Reading a minibinder's interface with coenzyme A pyrophosphatase

The binder covers a mixed surface of coenzyme A pyrophosphatase from Oceanospirillaceae: a hydrophobic patch bordered by loops and acidic side chains. It has 64 residues in two helices, the first making most of the contacts. Nothing here was measured in a lab; every structure and outcome comes from a computational prediction.

Target sequence: MGIPLSHFFCISDLQQRLENFTPSSIAQELPEAAVLLALTASEQEPEIIFTQRSAHLTSHAGQVAFPGGKKDPEDIDLYQTALREAEEEIALPRNSVQLLGQLSQVVSRQGILVNPYIGLVEGEHELLANEGELDAIFHVPVSHFLSTPPDCFDCIKHPGGALYIPCYFYDEFEIWGLSAMILSEFLEVGFDAGFDLWEKPADSKIRYR

Starting binder: QRSRKSRRARRQIMFQLAILMFSFIMRRLEAEANGGDKEELRKMFEKIFDEAFEKLEKIEKEEQ

This is the structural model for those sequences.
């Protein structure tokens, strides 16, 4: 798939790719949210920070997600929404995050327009899960996603055929759905992962949704 | 060099089309559950898809 990250990771290359990328947008009036795909600042093995929502929540219980939430009136823009929610959920200081870029808008199952932002976390921080909202915080090396094929694919039907969405298992966690779509675009734009979501993958487990 | 850039641009547009399709499916599911206007959704997404396909055709012509 890709070149091992330890040989070729360069934050400036990632920044340049994101600067040259034009995120797609959806011109529709929907409630908006933002999420932060946060990368730890390691030259050899940057990791993506994920959360697992509390099993006791009324929506999306137990699902893996990036830190994030809905826009508040006080937020100057949606990037600030992502930073505020990450600080609230995992105690990530807002001033420790450098914006690298933005990914395409995507609509959640609940009809919310999600705005993903890519941020580089500078320095070491002790992250703390907000126990009312999260069951866990976990990290996955970017190199894992680049060197390991998806564990399965979720098939979702549309009038002209189907989409096949990559899904990953990591430890006890499952990355699927909207979070997997955002992750996959990050990998495609940042690292030329080579995803083809329109074709049924060969020799892979398919889950039908 | 030019061929590599064209292939990357094509893959990015194709991936964005998949995101748009995912979003369309999510919006349709919500409209079916809540009685929304599916025809208006179809028209909006059809325009967005048409614009993306035009970009793909331009790239293919430039490769020839």

Residues written like W198 belong to the target, while numbered positions belong to the binder. Each variant is compared with the parent sequence, the best design so far, and its edits are kept only where stated.

Variant 1 changes F to H at position 22, where phenylalanine packs against V106, I156, L178 and M181. Is this predicted to weaken binding?

Result: No, binding looks unaffected. Histidine keeps only M181, and the contacts do not explain why the loss is tolerated.

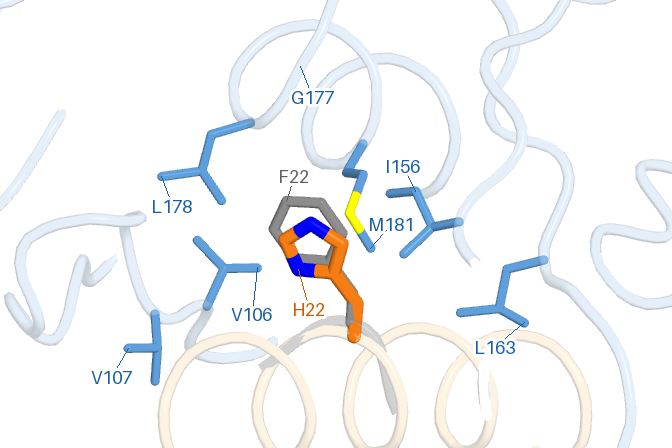
F to H at position 22 near V106, I156, L178 and M181, with the old side chain gray, the new one orange and target residues blue. The close-ups each come from a single predicted structure, whose polar contacts are dashed; the text follows the consensus of the predictions, so the two can differ.

Variant 2 changes M to Q at position 21, which touches H158, L163 and W198. How does it stack up against the parent sequence on predicted binding?

Result: Roughly level. Glutamine, polar but similar in length, reaches the same partners.

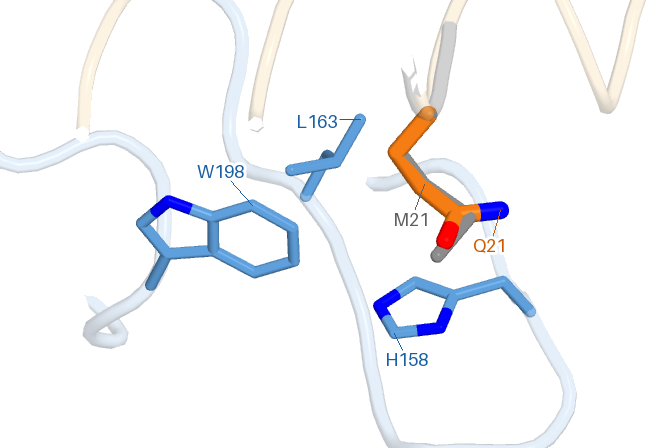
M to Q at position 21, with H158, L163 and W198.

Variant 3 changes F to N at position 22, in the hydrophobic patch around V106 and L178. How does this alter modelled recognition of the target?

Result: Recognition is essentially unchanged. Asparagine also retains only M181, suggesting this parent depends little on the ring.

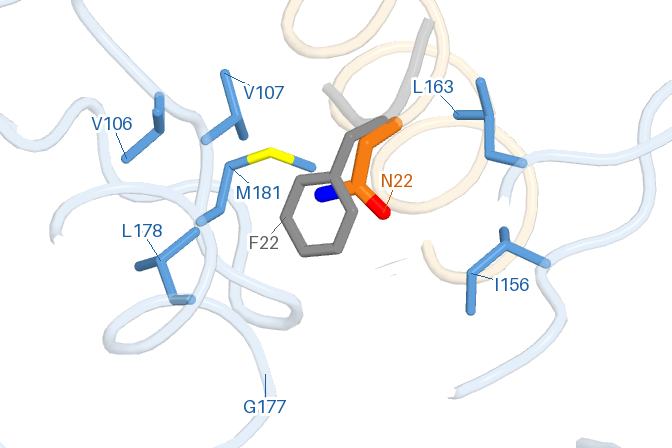
F to N at position 22, with V106, I156, L178 and M181.

Variant 4 changes I to M at position 48, on the second helix and without a steady target contact. Briefly, what happens to predicted binding?

Result: It improves, and this becomes the parent sequence. Methionine packs against I26 and A27, probably because its longer, flexible chain can reach that loop. Position 12 gains V189, while position 20 loses its packing with I26.

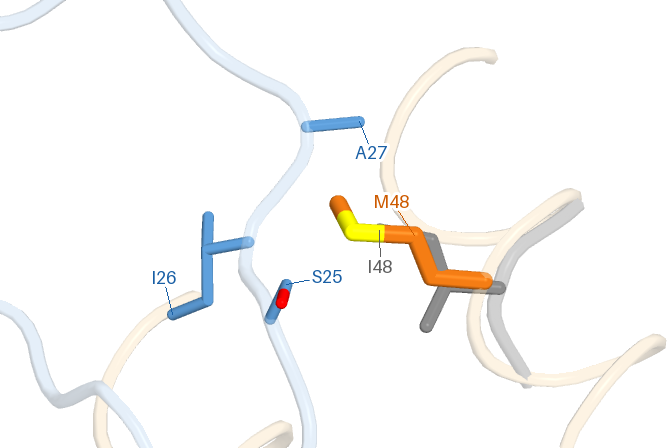
I to M at position 48, with S25, I26 and A27.

Variant 5 changes Q to H at position 16, L to K at 17 and I to N at 19. Glutamine touches F21 and S24 and hydrogen-bonds to S104 and the T22 backbone; leucine meets W198; isoleucine meets V106, M181 and E185. Is predicted binding increased, decreased or unchanged?

Result: Greatly decreased. Histidine bonds to S24 and the S25 backbone instead, and lysine keeps W198. Asparagine bonds to the Q105 backbone but loses M181 and E185. The rearranged bonds and lost packing may both contribute.

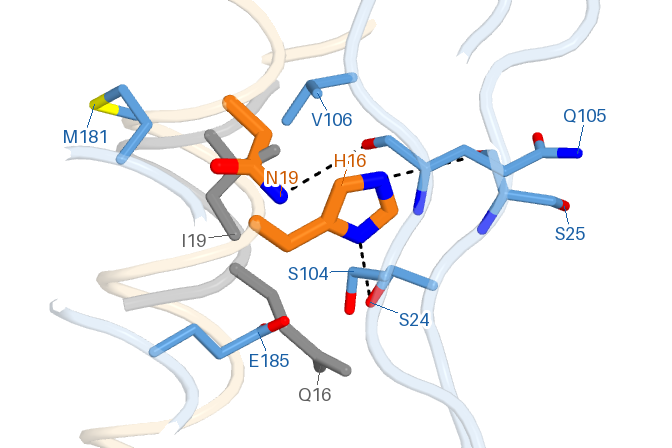
Q to H at position 16 and I to N at 19, with S24, S25, Q105 and V106.

Variant 6 changes F to Y at position 15, Q to R at 16 and M to I at 21. Phenylalanine contacts S184, E185, E188, F195 and L197; glutamine bonds to T22 and S104; methionine touches H158, L163 and W198. Is binding expected to weaken?

Result: Yes, sharply. Tyrosine adds a bond to the F195 backbone and isoleucine keeps methionine's partners, but arginine touches only S24. Glutamine's lost bonds are a plausible cause, though not an isolated one.

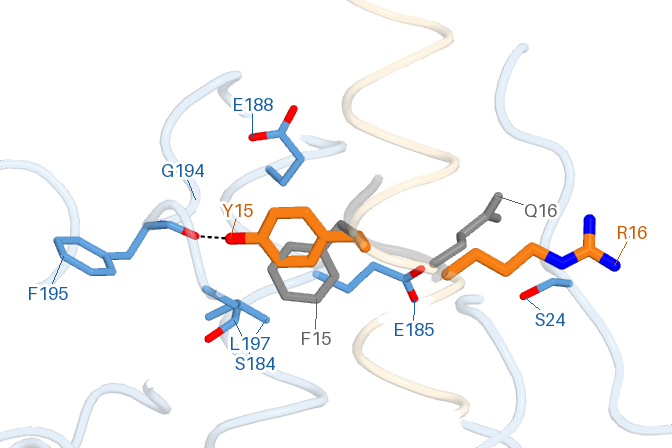
F to Y at position 15 and Q to R at 16, with S24, E185 and F195.

Variant 7 changes L to H at position 17, A to P at 18 and M to Y at 21. All three old residues touch W198, with alanine also meeting L197 and methionine H158 and L163. Where does predicted binding stand against the parent sequence?

Result: Far behind. Tyrosine bonds to the G161 backbone and proline adds L163, but histidine only grazes W198, and position 14 loses its backbone bond to that residue. Proline, lacking an amide hydrogen, may distort the helix.

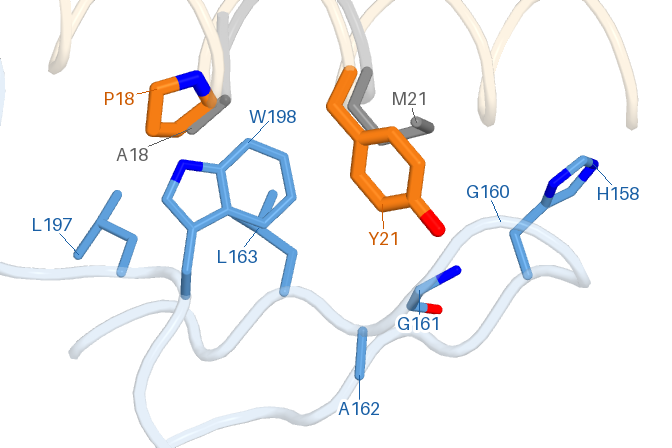
M to Y at position 21 and A to P at 18, with G161, L163 and W198.

Variant 8 changes F to M at position 15, F to Y at 22 and M to N at 44. The old residues lie, respectively, between E185 and L197, in the hydrophobic patch and against Q28. How does modelled recognition change?

Result: It improves, and all three edits enter the parent sequence. Methionine keeps its predecessor's partners except E188. Tyrosine adds I165 and a bond to the L178 backbone. Asparagine bonds to Q28 and the A27 backbone, and position 45 now meets Q28. The new hydrogen bonds may help, but no edit can be credited alone.

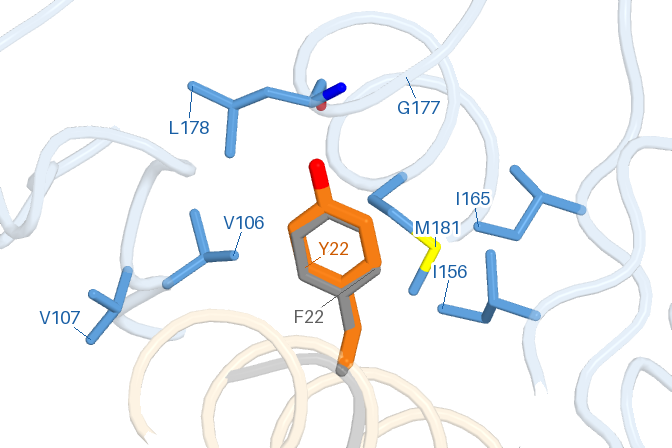
F to Y at position 22, with I156, I165, L178 and M181.

Variant 9 changes Q to H at position 12, Y to F at 22 and L to A at 29. Glutamine touches F21 and V189, tyrosine bonds to L178, and leucine touches R109. In short, what is the predicted effect on binding?

Result: Next to none. Histidine keeps both partners, alanine loses R109, and phenylalanine preserves the packing without the bond. Tyrosine's hydroxyl therefore seems dispensable, unless the edits offset each other.

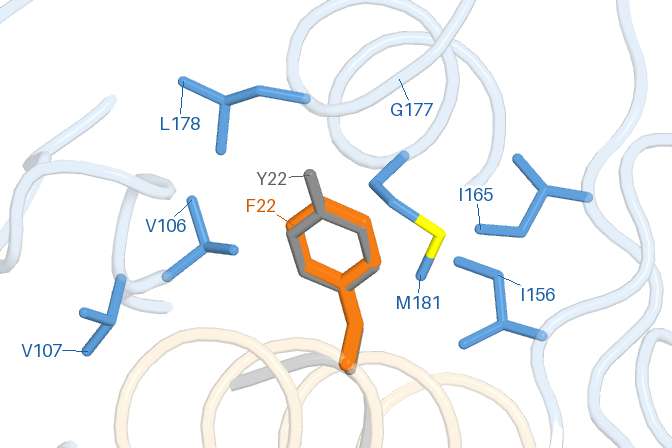
Y to F at position 22, with I165, G177 and L178.

Variant 10 changes Q to R at position 16, M to L at 26 and M to E at 48. Glutamine bonds to T22 and S104; the methionines touch S108 and R109, and I26 and A27, respectively. Classify the expected effect on binding.

Result: A large decrease. Arginine keeps F21 and T22 but loses S24 and S104, and leucine loses S108. Glutamate bonds to the A27 backbone but abandons I26, a hydrophobic partner that probably suits a charge poorly.

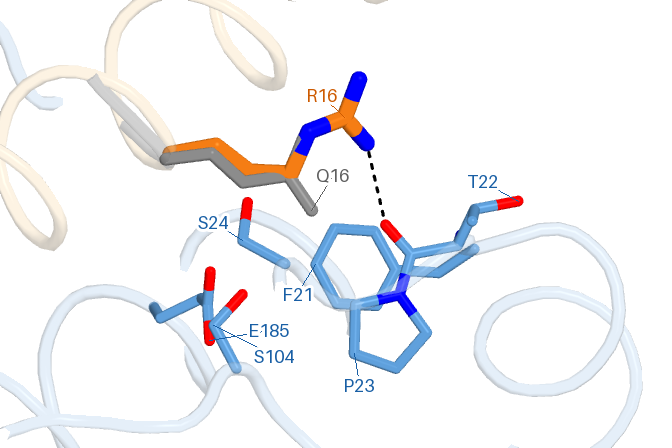
Q to R at position 16, with F21, T22, S24 and S104.

Variant 11 changes L to Q at position 17, M to F at 21 and R to M at 27. Leucine and methionine touch W198, while arginine bonds to Q28 and touches L30 and V107. Does predicted binding weaken?

Result: Yes, it does. Phenylalanine adds G161, but glutamine hardly reaches W198, and the new methionine meets Q28 without bonding to it. Either loss could matter.

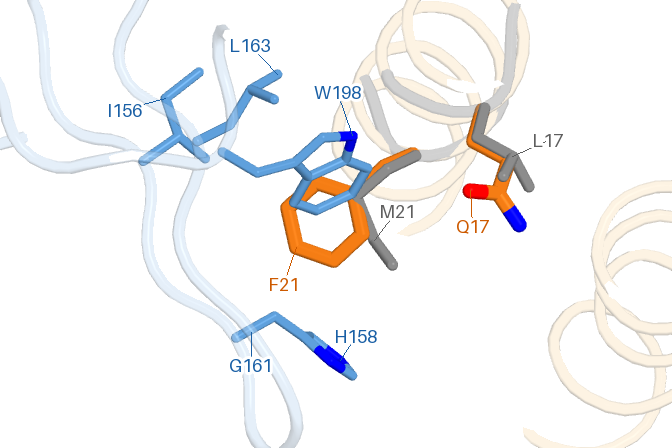
M to F at position 21 and L to Q at 17, with H158, G161 and W198.

Variant 12 changes M to Y at position 21, beside H158, L163 and W198. How does it compare with the parent sequence on modelled binding?

Result: About even. Tyrosine keeps those partners and bonds to the H158 backbone. Its tolerance here points to the edits at 17 and 18 as likelier causes of variant 7's decline.

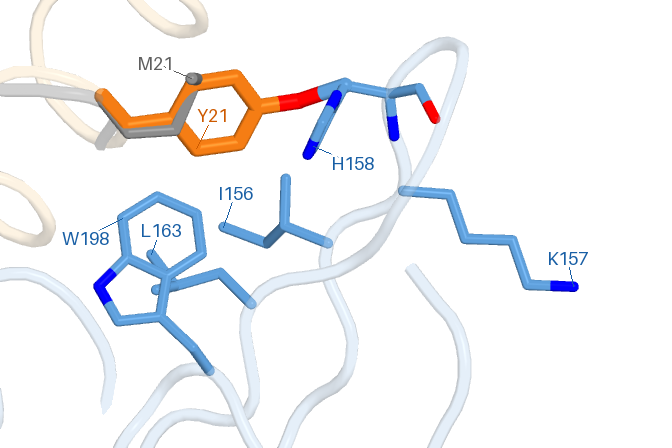
M to Y at position 21, with H158, L163 and W198.

Variant 13 changes I to V at position 19, which touches V106, M181 and E185. What happens to predicted recognition?

Result: It stays about the same. Valine, shorter but still branched and hydrophobic, retains all three partners.

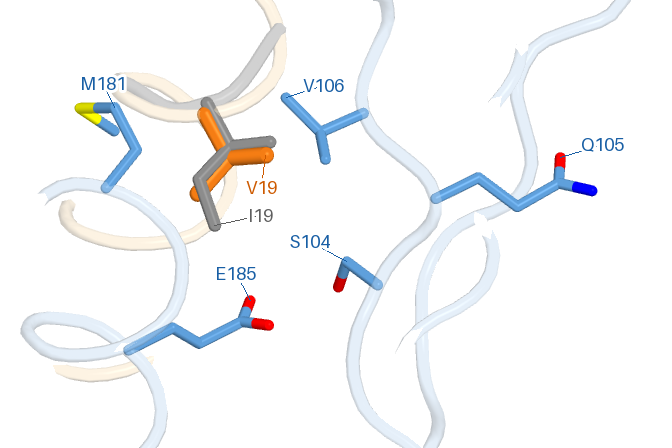
I to V at position 19, with V106, M181 and E185.

Variant 14 changes R to E at position 42, which has no steady target contact. Briefly, what does this do to computed binding?

Result: No real effect. Glutamate makes no steady contact either, so the charge reversal is probably too remote to matter.

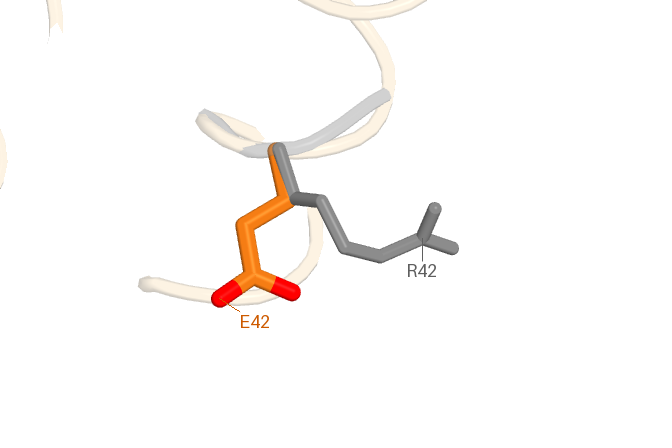
R to E at position 42, with no target residue close enough to draw.

Variant 15 changes Q to W at position 12, Q to M at 16 and Y to T at 22. The first glutamine touches F21 and V189, the second bonds to T22 and S104, and tyrosine occupies the hydrophobic patch. Is expected binding increased, decreased or unchanged?

Result: Decreased. Tryptophan adds R17, methionine packs without hydrogen bonds, and threonine only skims the patch. Since smaller residues at 22 were tolerated earlier, position 16 seems the stronger suspect.

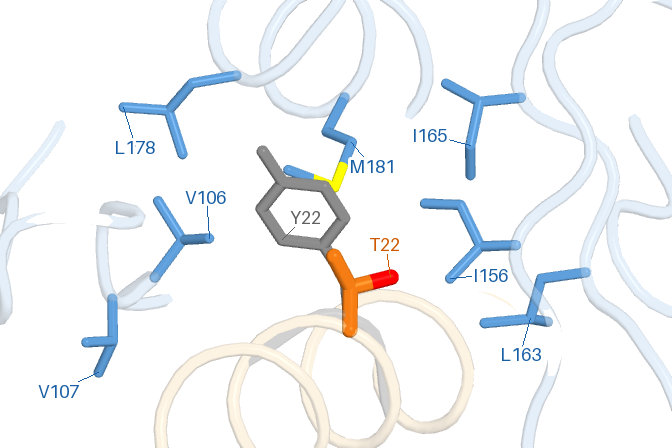
Y to T at position 22, with I156, L163, I165 and M181.

Variant 16 changes L to I at position 17, against W198. Is binding predicted to weaken?

Result: No, it looks unaffected. Isoleucine offers the tryptophan a similar hydrophobic surface and keeps the contact.

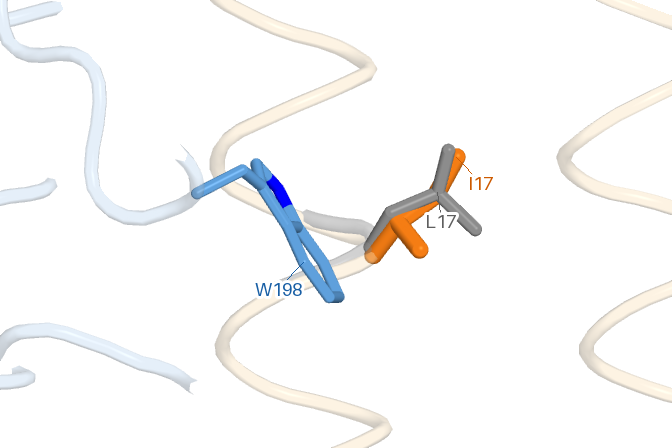
L to I at position 17, with W198.

Variant 17 changes Q to E at position 16, L to M at 20 and L to A at 41. Glutamine bonds to T22 and S104, while the leucines only brush I26 and Q28, respectively. How does predicted binding stack up against the parent sequence?

Result: Behind it. Glutamate touches only S24, and positions 20 and 41 remain marginal. Unlike glutamine, charged glutamate cannot donate side-chain hydrogen bonds, and nearby E185 may repel it.

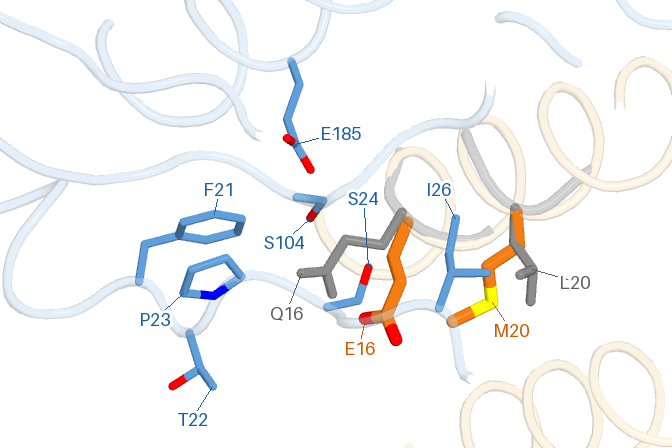
Q to E at position 16 and L to M at 20, with T22, S24, S104 and E185.

Variant 18 changes A to F at position 31, which lacks a steady target contact. How does this alter modelled recognition?

Result: Recognition is much the same. The larger side chain finds no steady partner either.

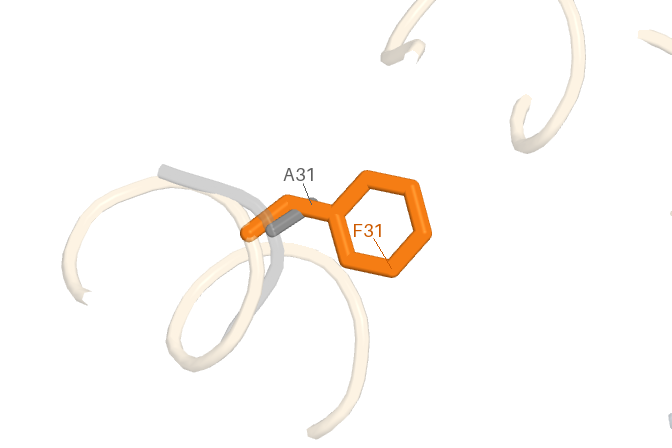
A to F at position 31, with no target residue close enough to draw.

The best design is variant 8, carrying I to M at position 48, F to M at 15, F to Y at 22 and M to N at 44. It is predicted to bind far better than the start, with a confidently modelled interface.

Final binder: QRSRKSRRARRQIMMQLAILMYSFIMRRLEAEANGGDKEELRKNFEKMFDEAFEKLEKIEKEEQ

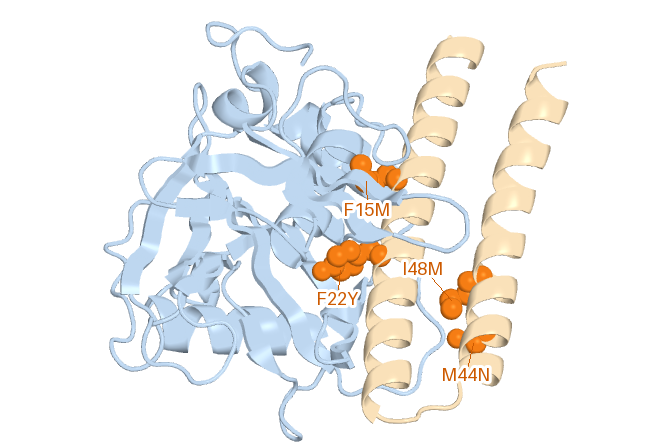
The final complex, with the target pale blue, the binder pale orange and side chains that differ from the start as orange spheres.

The predictions favor an unbroken first helix with glutamine at position 16, bonding to T22 and S104. Every replacement there fared worse, though always alongside other edits. They favor hydrophobic side chains at 15, 17 and 19, alanine at 18 beside W198, and arginine at 27 bonding to Q28. Arginines at 8 and 11 pair with the target's acidic edge but were never varied. Tyrosine or phenylalanine fills the patch at 22, although that position, like 21, tolerates variety.

On the second helix, methionine at 48 against I26 and A27 is the only gain traced to a single edit, and asparagine at 44 bonds to the same loop. The predictions suggest avoiding proline at 18, charge at 48 and polar residues at 17 or 19, each seen only in combination, and show little benefit from editing positions that do not reach the target before or after the change.